# Mutating a minibinder against a recombinase catalytic domain

The target was a resolvase/invertase-type recombinase catalytic domain-containing protein from *Kitasatospora phosalacinea*.

Target sequence: MTDDFQPATGKTPPPAARAAVAYLDADLDVTSADLALRWCRLRASAEGWTLTRVITDPDPVHTADAEREGWREVVRLAASGALAGVITVNRSTLARCATDWDRVVAELAAHGTRLTTVRAHDLPVPAPGSL

Starting minibinder, 85 residues: MAGLSREERIEREFREQNSILQRAARLYEEDPEEFRRRLREAGIRPSGPPERPIDGLVDLLLNAEKREDAIRKLNELLDEAEREQ

Predicted starting complex, target first:
Amino acid sequence: MTDDFQPATGKTPPPAARAAVAYLDADLDVTSADLALRWCRLRASAEGWTLTRVITDPDPVHTADAEREGWREVVRLAASGALAGVITVNRSTLARCATDWDRVVAELAAHGTRLTTVRAHDLPVPAPGSL
Amino acid sequence: MAGLSREERIEREFREQNSILQRAARLYEEDPEEFRRRLREAGIRPSGPPERPIDGLVDLLLNAEKREDAIRKLNELLDEAEREQ
Repeated sequence: MTDDFQPATGKTPPPAARAAVAYLDADLDVTSADLALRWCRLRASAEGWTLTRVITDPDPVHTADAEREGWREVVRLAASGALAGVITVNRSTLARCATDWDRVVAELAAHGTRLTTVRAHDLPVPAPGSL
Repeated sequence: MAGLSREERIEREFREQNSILQRAARLYEEDPEEFRRRLREAGIRPSGPPERPIDGLVDLLLNAEKREDAIRKLNELLDEAEREQ
């Protein structure tokens, strides 16, 4: 059976917002949180996503995975098929190093959910041997 | 001088930050080593890995203690670089 590329009706659903979550450090001051949220909204718009929730954890990068209740909710939403994307301010919100970041990206990607930062598309990404 | 609401002040600040980061990203993309040199000369130390300076600038702009100084130094750096083009 090799006809799963069917271009018939329903190939592109009506333009509906695809859901995304902003994941922020709960310890940001009020002004920084407002600015971070506006950055996340701008990124969501650029991705064609609707930002439906803001989820937070206090100091998530220094909190054990089992204690990141907000992040566990993000993963649960992704696993249920509810999320197209997750946006955070930068990698340092969730990861101490590139290996940890890649693990978190892969965890969400396994559910079809893309993790990005507010300016990921505007920065060169180092690759092995590309420096 | 205008009596801006809190919401209007945040929106104005966001637009300024967005402009700064877009201008910085353009310089970085054109010549990454020159951009790093300009940051060092301006005394701007982005947070995080040195190979990702624009990410570190976002951190500075979202830090209440560092935001005003970072904006001032970045505007000066960007103005100078653009005059040289």

The site centered on a target helix carrying hydrophobic Leu35, Trp39 and Leu42 beside charged Asp34 and Arg38. The binder's first helix lay against this face, while its third helix and a loop reached target Val89, Asn90 and Arg91.

All structures and binding outcomes here came from computation, not experiment. Each variant was compared with its parent, the best design up to that point.

## F14L/Q22K

In binder helix 1, Phe14 rested against target Arg38, Trp39 and Leu42, while Gln22 had no consistent partner. The pair of mutations was predicted to destabilize the complex severely. No reliable pose emerged, perhaps because leucine covered less of the surface than the ring had, though Lys22 may also have contributed.

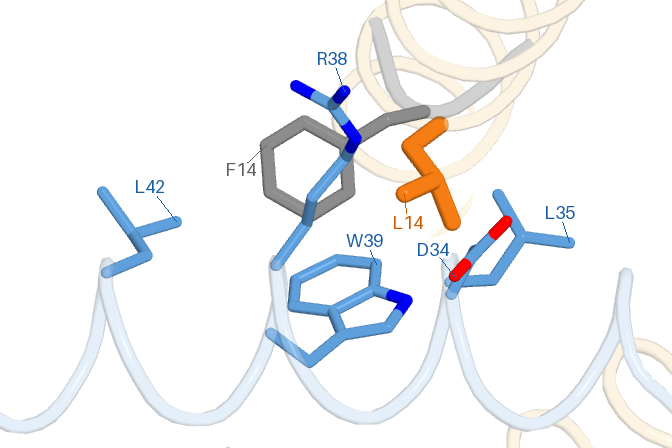
F14L overlaid on the parent's pose, with the old side chain gray, the new one orange, and target residues including Arg38, Trp39 and Leu42 blue. These views use one predicted model apiece and draw its polar contacts as dashes; only those that persist from model to model count as bonds in the text.

## N18L/L21E

Asn18 and Leu21, further along binder helix 1, both touched target Trp39. By the model, this variant was far less likely to bind. Its placement was uncertain, but burying glutamate's charge against the indole could have been costly.

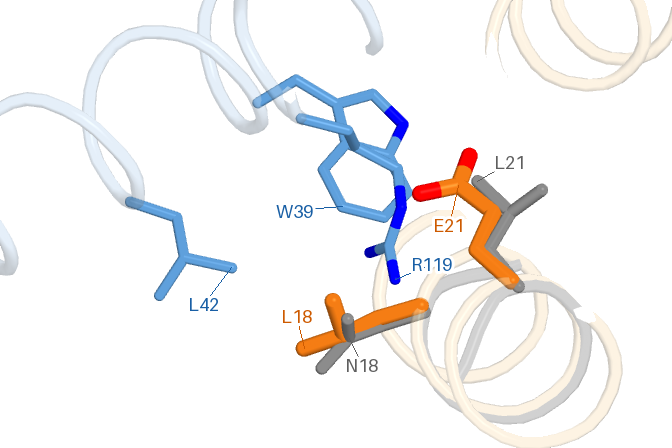
N18L/L21E superimposed on the parent's pose near target Trp39, Leu42 and Arg119.

## F14P

Proline replaced the binder ring that met target Arg38, Trp39 and Leu42. A large destabilization of the complex was predicted, with no dependable pose. Proline lacks a backbone amide hydrogen, so it probably disturbed helix 1 as well as removing packing.

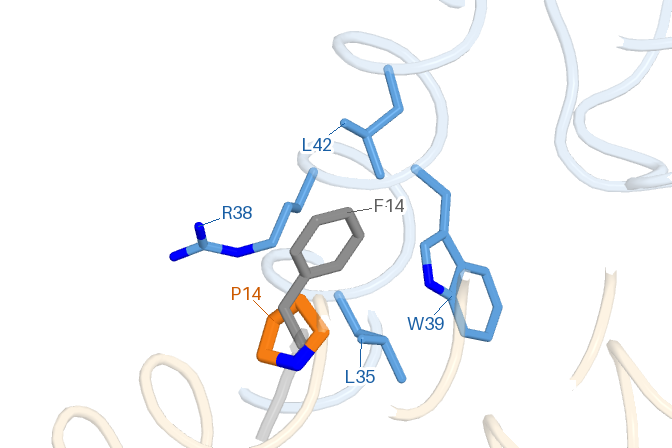
F14P beside target Leu35, Arg38, Trp39 and Leu42.

## D59S

Asp59, in binder helix 3, hydrogen-bonded to target Asn90. Serine made binding much less likely in the model. The bond survived, but the binder shifted and its Glu13 left target Leu35. The shorter, uncharged side chain may have held the helix in a poorer position.

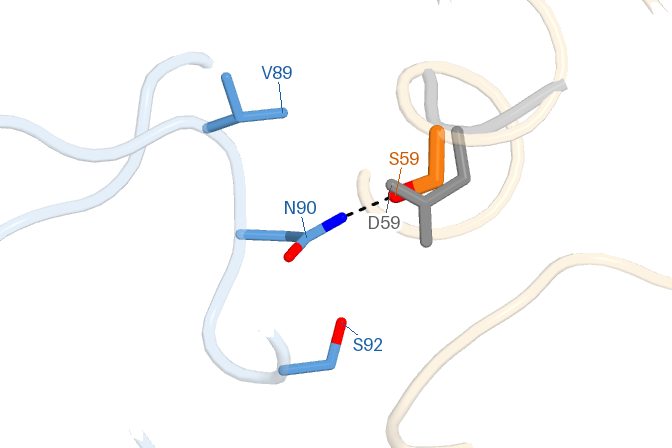
D59S with target Val89, Asn90 and Ser92.

## Q17I/L62E

Binder Gln17 hydrogen-bonded to target Trp39. Leu62, in binder helix 3, nestled against target Leu35, Ala36 and Val89, its backbone bonding to Ser32. Together, the mutations were predicted to destabilize the complex greatly. No trustworthy pose remained, plausibly because glutamate brought charge into a hydrophobic patch.

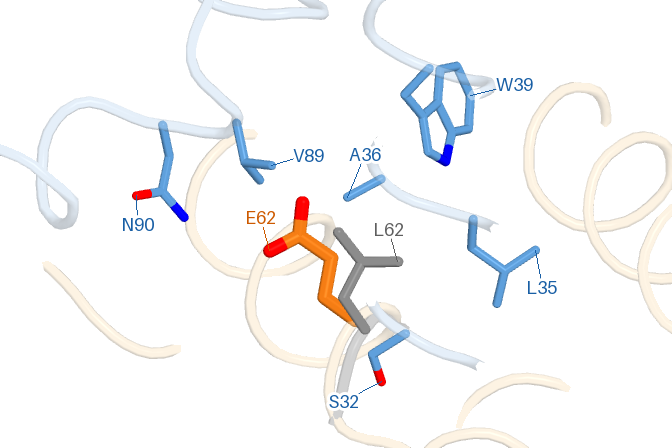
L62E laid onto the parent's pose among target Ser32, Leu35, Ala36 and Val89.

## D69E

Asp69, in binder helix 4, made no lasting contact with the target. The model rated the variant far less likely to bind. Glu69 found no partner either, but the pose moved: binder Leu62 gained target Trp39, while binder Glu13, Gln17 and Asn18 lost interactions. The contacts did not explain why.

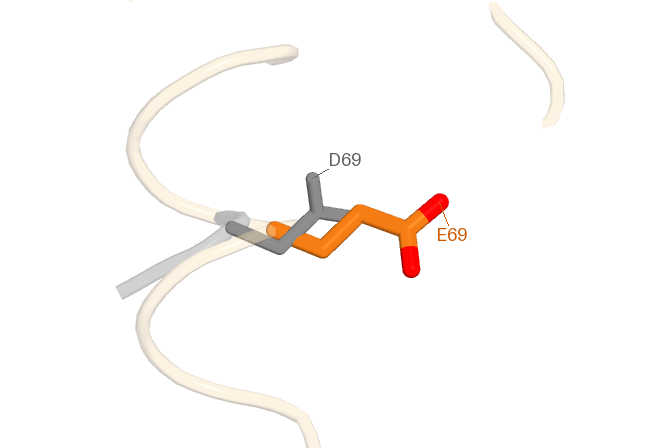
D69E, with no target residue near enough to draw.

## R67N

From binder helix 4, Arg67 hydrogen-bonded to target Ser32. Asparagine was predicted to destabilize the complex. The binder adopted a different pose with Asn67 unengaged, suggesting that arginine's reach mattered.

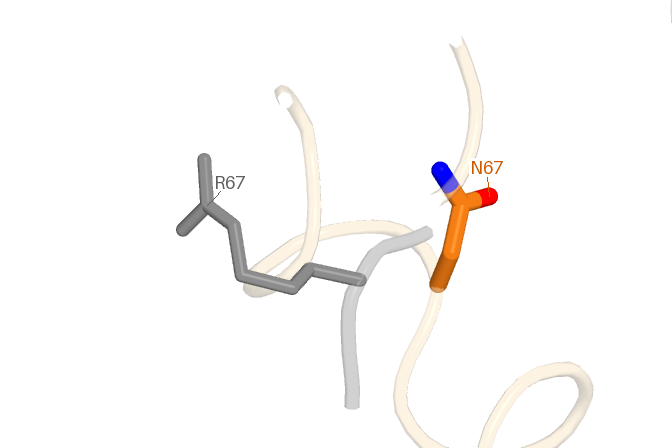
R67N with the parent laid onto the new pose and no target residue within drawing range.

## E11G/R67H

Glu11, in binder helix 1, formed a salt bridge with target Arg38, and binder Arg67 bonded to target Ser32. Modelled binding became much less likely, and no clear pose was found. Glycine may have loosened the helix while removing the bridge, and histidine may have been too short.

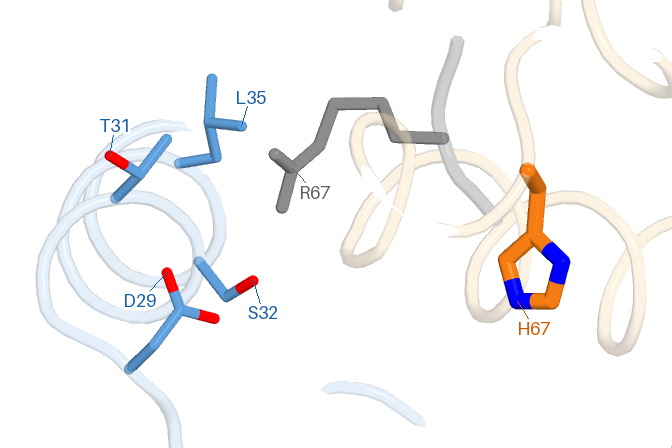
R67H overlaid on the parent's pose near target Asp29, Thr31 and Ser32.

## R52W

Arg52, in a binder loop, lay against target Arg91, bringing positive charges together. Tryptophan was predicted to stabilize the complex, and this variant became the parent.

Trp52 packed against target Arg91, Cys97, Ala98 and Trp101, probably replacing repulsion with a broad aromatic contact. As the pose shifted, binder Arg15 reached target Pro126, Ala127 and Pro128. In exchange, binder Gln17 lost its bond to target Trp39, and binder Leu62 left target Ala36.

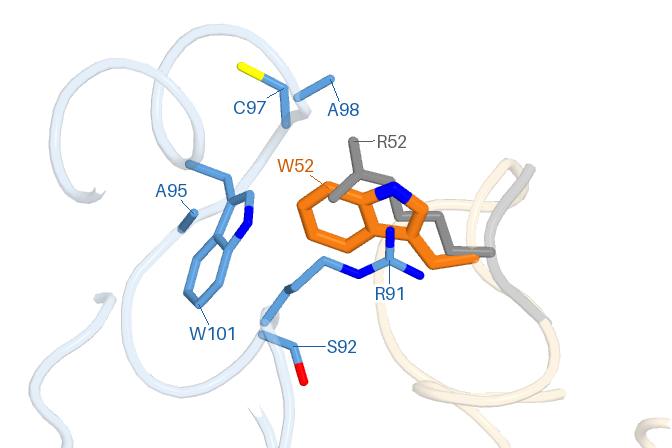
R52W with the previous parent laid onto the new pose, beside target Arg91, Cys97, Ala98 and Trp101.

## R15M/D55T

Arg15, in binder helix 1, now bonded to the target backbone at Pro126 and Ala127. Asp55, in binder helix 3, hydrogen-bonded to target Asn90 and Arg91 and paired with the latter's charge. The prediction was a sharply destabilized complex with no settled pose. Methionine's side chain cannot donate hydrogen bonds and threonine cannot form a salt bridge, so either loss could have been responsible.

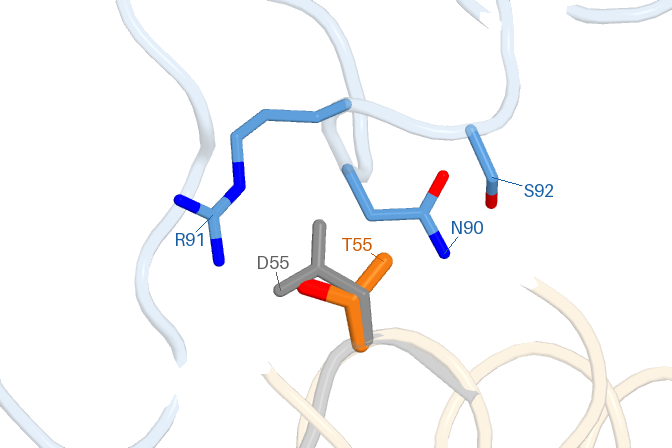
D55T placed on the parent's pose by target Asn90, Arg91 and Ser92.

## N18Q/V58T

Binder Asn18 only grazed target Trp39, Ala120 and Val125. Val58, in binder helix 3, brushed target Trp39, Val89 and Asn90. This variant was more likely to bind, by the model, and both mutations were carried forward.

Gln18 hydrogen-bonded to target Trp39 and the backbone of Leu123 and Pro124, and touched Val125. Binder Thr58 settled against target Trp39 and Asn90, while binder Glu7 gained a salt bridge to target Arg38. Glutamine's extra methylene may have brought its amide within reach, though neither mutation was tested alone.

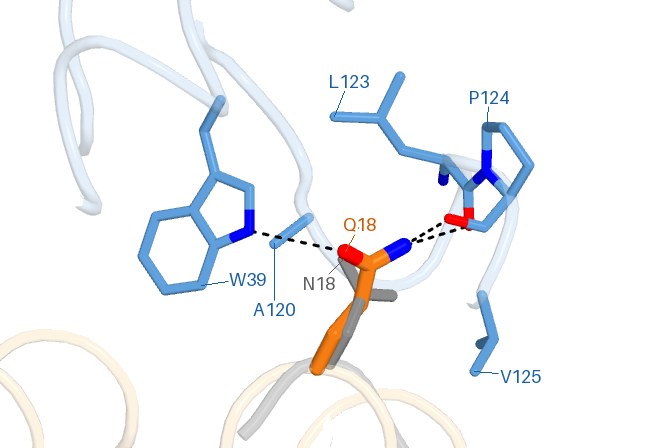
N18Q among target Trp39, Leu123, Pro124 and Val125.

## Q17I/S47P

Binder Gln17 leaned on target Trp39, while Ser47, in a binder loop, had no regular partner. Predicted stability was essentially unchanged, and the parent stayed. Ile17 still met target Trp39, suggesting that packing sufficed there. Binder Leu62 gained target Val89 as binder Thr58 lost target Asn90.

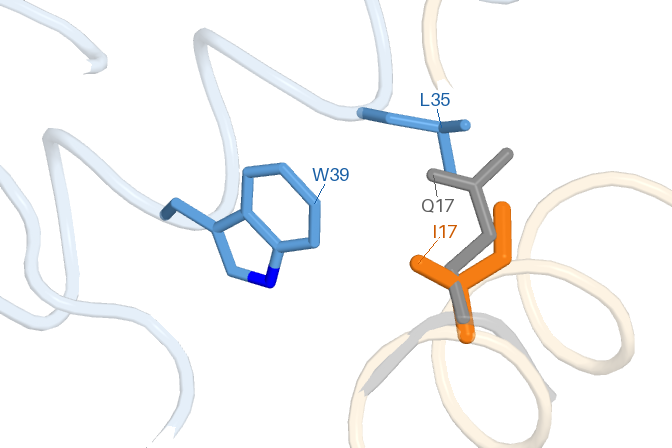
Q17I next to target Leu35 and Trp39.

## E51R/L62A

Binder loop residue Glu51 skimmed target Cys97 and Ala98, and binder Leu62 contacted target Ser32, Leu35 and Trp39. The model found binding far less likely. Arg51 made no stable contact. Ala62 kept its backbone bond but packed only against target Trp39, and binder Phe14 and Arg15 also lost contacts. Alanine probably underfilled the patch, although the charge reversal could have hurt too.

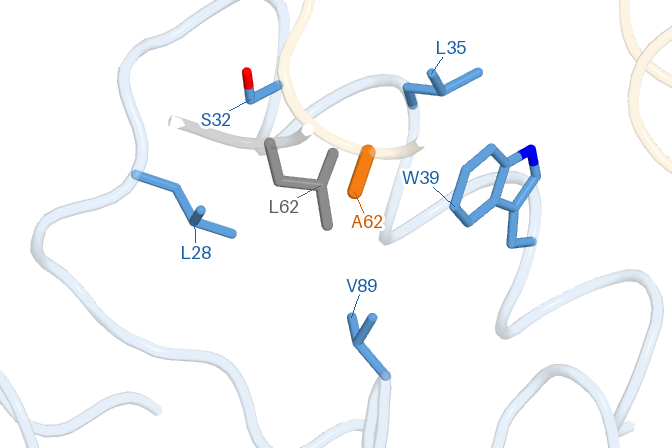
L62A facing target Leu28, Ser32, Leu35, Trp39 and Val89.

## E13L/T58Y

Glu13, in binder helix 1, scarcely reached target Leu35, while binder Thr58 lay against target Trp39 and Asn90. These mutations were predicted to stabilize the complex, giving a new parent.

Leu13 packed against target Leu35. Binder Tyr58 spanned target Trp39, Val89, Val118 and His121, hydrogen-bonding to the His121 side chain and the backbone of Ala120 and His121. Both a better hydrophobic match and a space-filling ring with a polar tip could have helped.

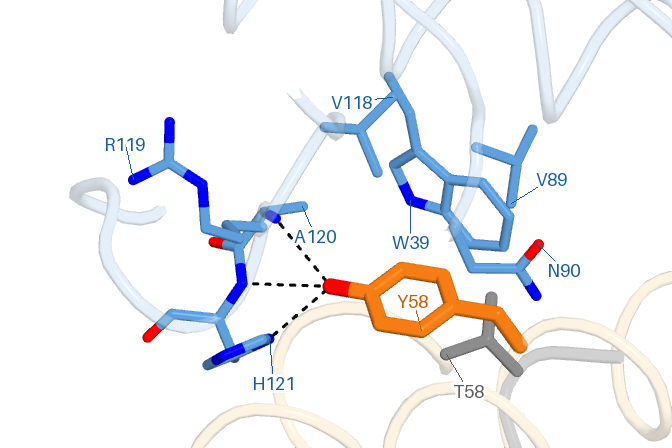
T58Y amid target Trp39, Val89, Val118, Ala120 and His121.

## W52F/L62E

Binder Trp52 covered target Arg91, Ala95, Cys97, Ala98 and Trp101, and binder Leu62 touched target Leu28, Ser32, Ala36, Trp39 and Val89. Strong destabilization was predicted. Phe52 retained only target Arg91 and Ala98, while binder Glu62 kept just target Leu28 and its backbone bond to Ser32. A smaller ring and a charge in hydrophobic surroundings were both plausible causes.

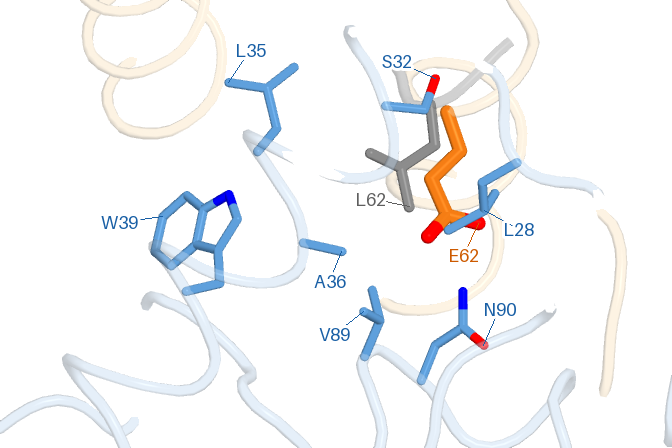
L62E surrounded by target Leu28, Ser32, Ala36, Trp39 and Val89.

## F14R/Q17M

Binder Phe14 contacted target Leu35, Arg38, Trp39, Leu42, Pro126 and Leu131, and binder Gln17 touched target Trp39. By the model, the variant was about as likely to bind as the parent, which was kept. Arg14 held the target helix but lost Pro126 and Leu131, while binder Met17 added target Leu35. Arginine's long hydrocarbon stem may have partly replaced the ring, with methionine making up the difference.

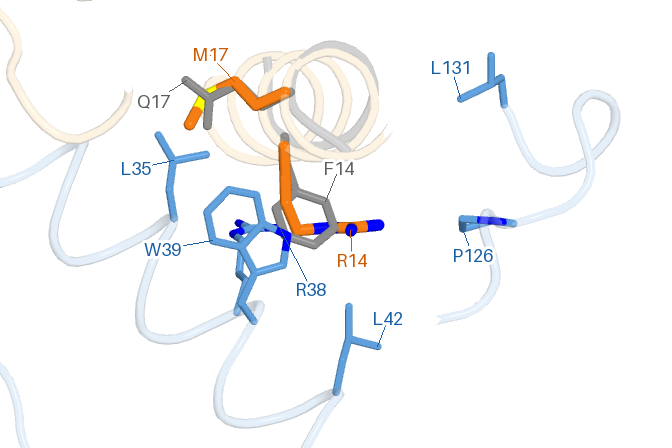
F14R/Q17M against target Leu35, Arg38, Trp39 and Leu42.

## The resulting design: E13L/N18Q/R52W/V58Y

The best design came from the E13L/T58Y variant and was predicted to be far more likely to bind than the starting minibinder.

Final sequence: MAGLSREERIERLFREQQSILQRAARLYEEDPEEFRRRLREAGIRPSGPPEWPIDGLYDLLLNAEKREDAIRKLNELLDEAEREQ

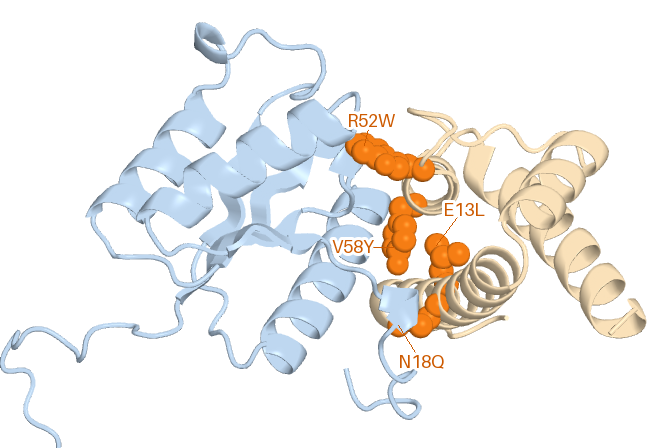
The whole complex, with the target pale blue, the binder pale orange and the E13L/N18Q/R52W/V58Y side chains as orange spheres.

## What this target wants from a binder

The predictions favored broad packing around target Leu35 and Trp39, supplied by binder Leu13, Phe14, Leu21, Tyr58 and Leu62. The clearest single gain was tryptophan at binder position 52, in place of a positive charge beside target Arg91. Binder position 17 accepted isoleucine or methionine in paired mutations, and position 14 accepted arginine alongside Met17.

Around that core, the model favored polar side chains with suitable reach: binder Gln18 toward the target backbone near Ala120, binder Arg15 toward target Pro126, binder Asp55 and Asp59 at target Asn90 to Ser92, and binder Arg67 at target Asp29 and Ser32.

The predictions argued against proline at binder position 14, shortening Asp59 or Arg67, and even the conservative D69E outside the interface. Paired mutations also cautioned against leucine at binder position 14, glutamate at 21 or 62, and shrinking Leu62 to alanine.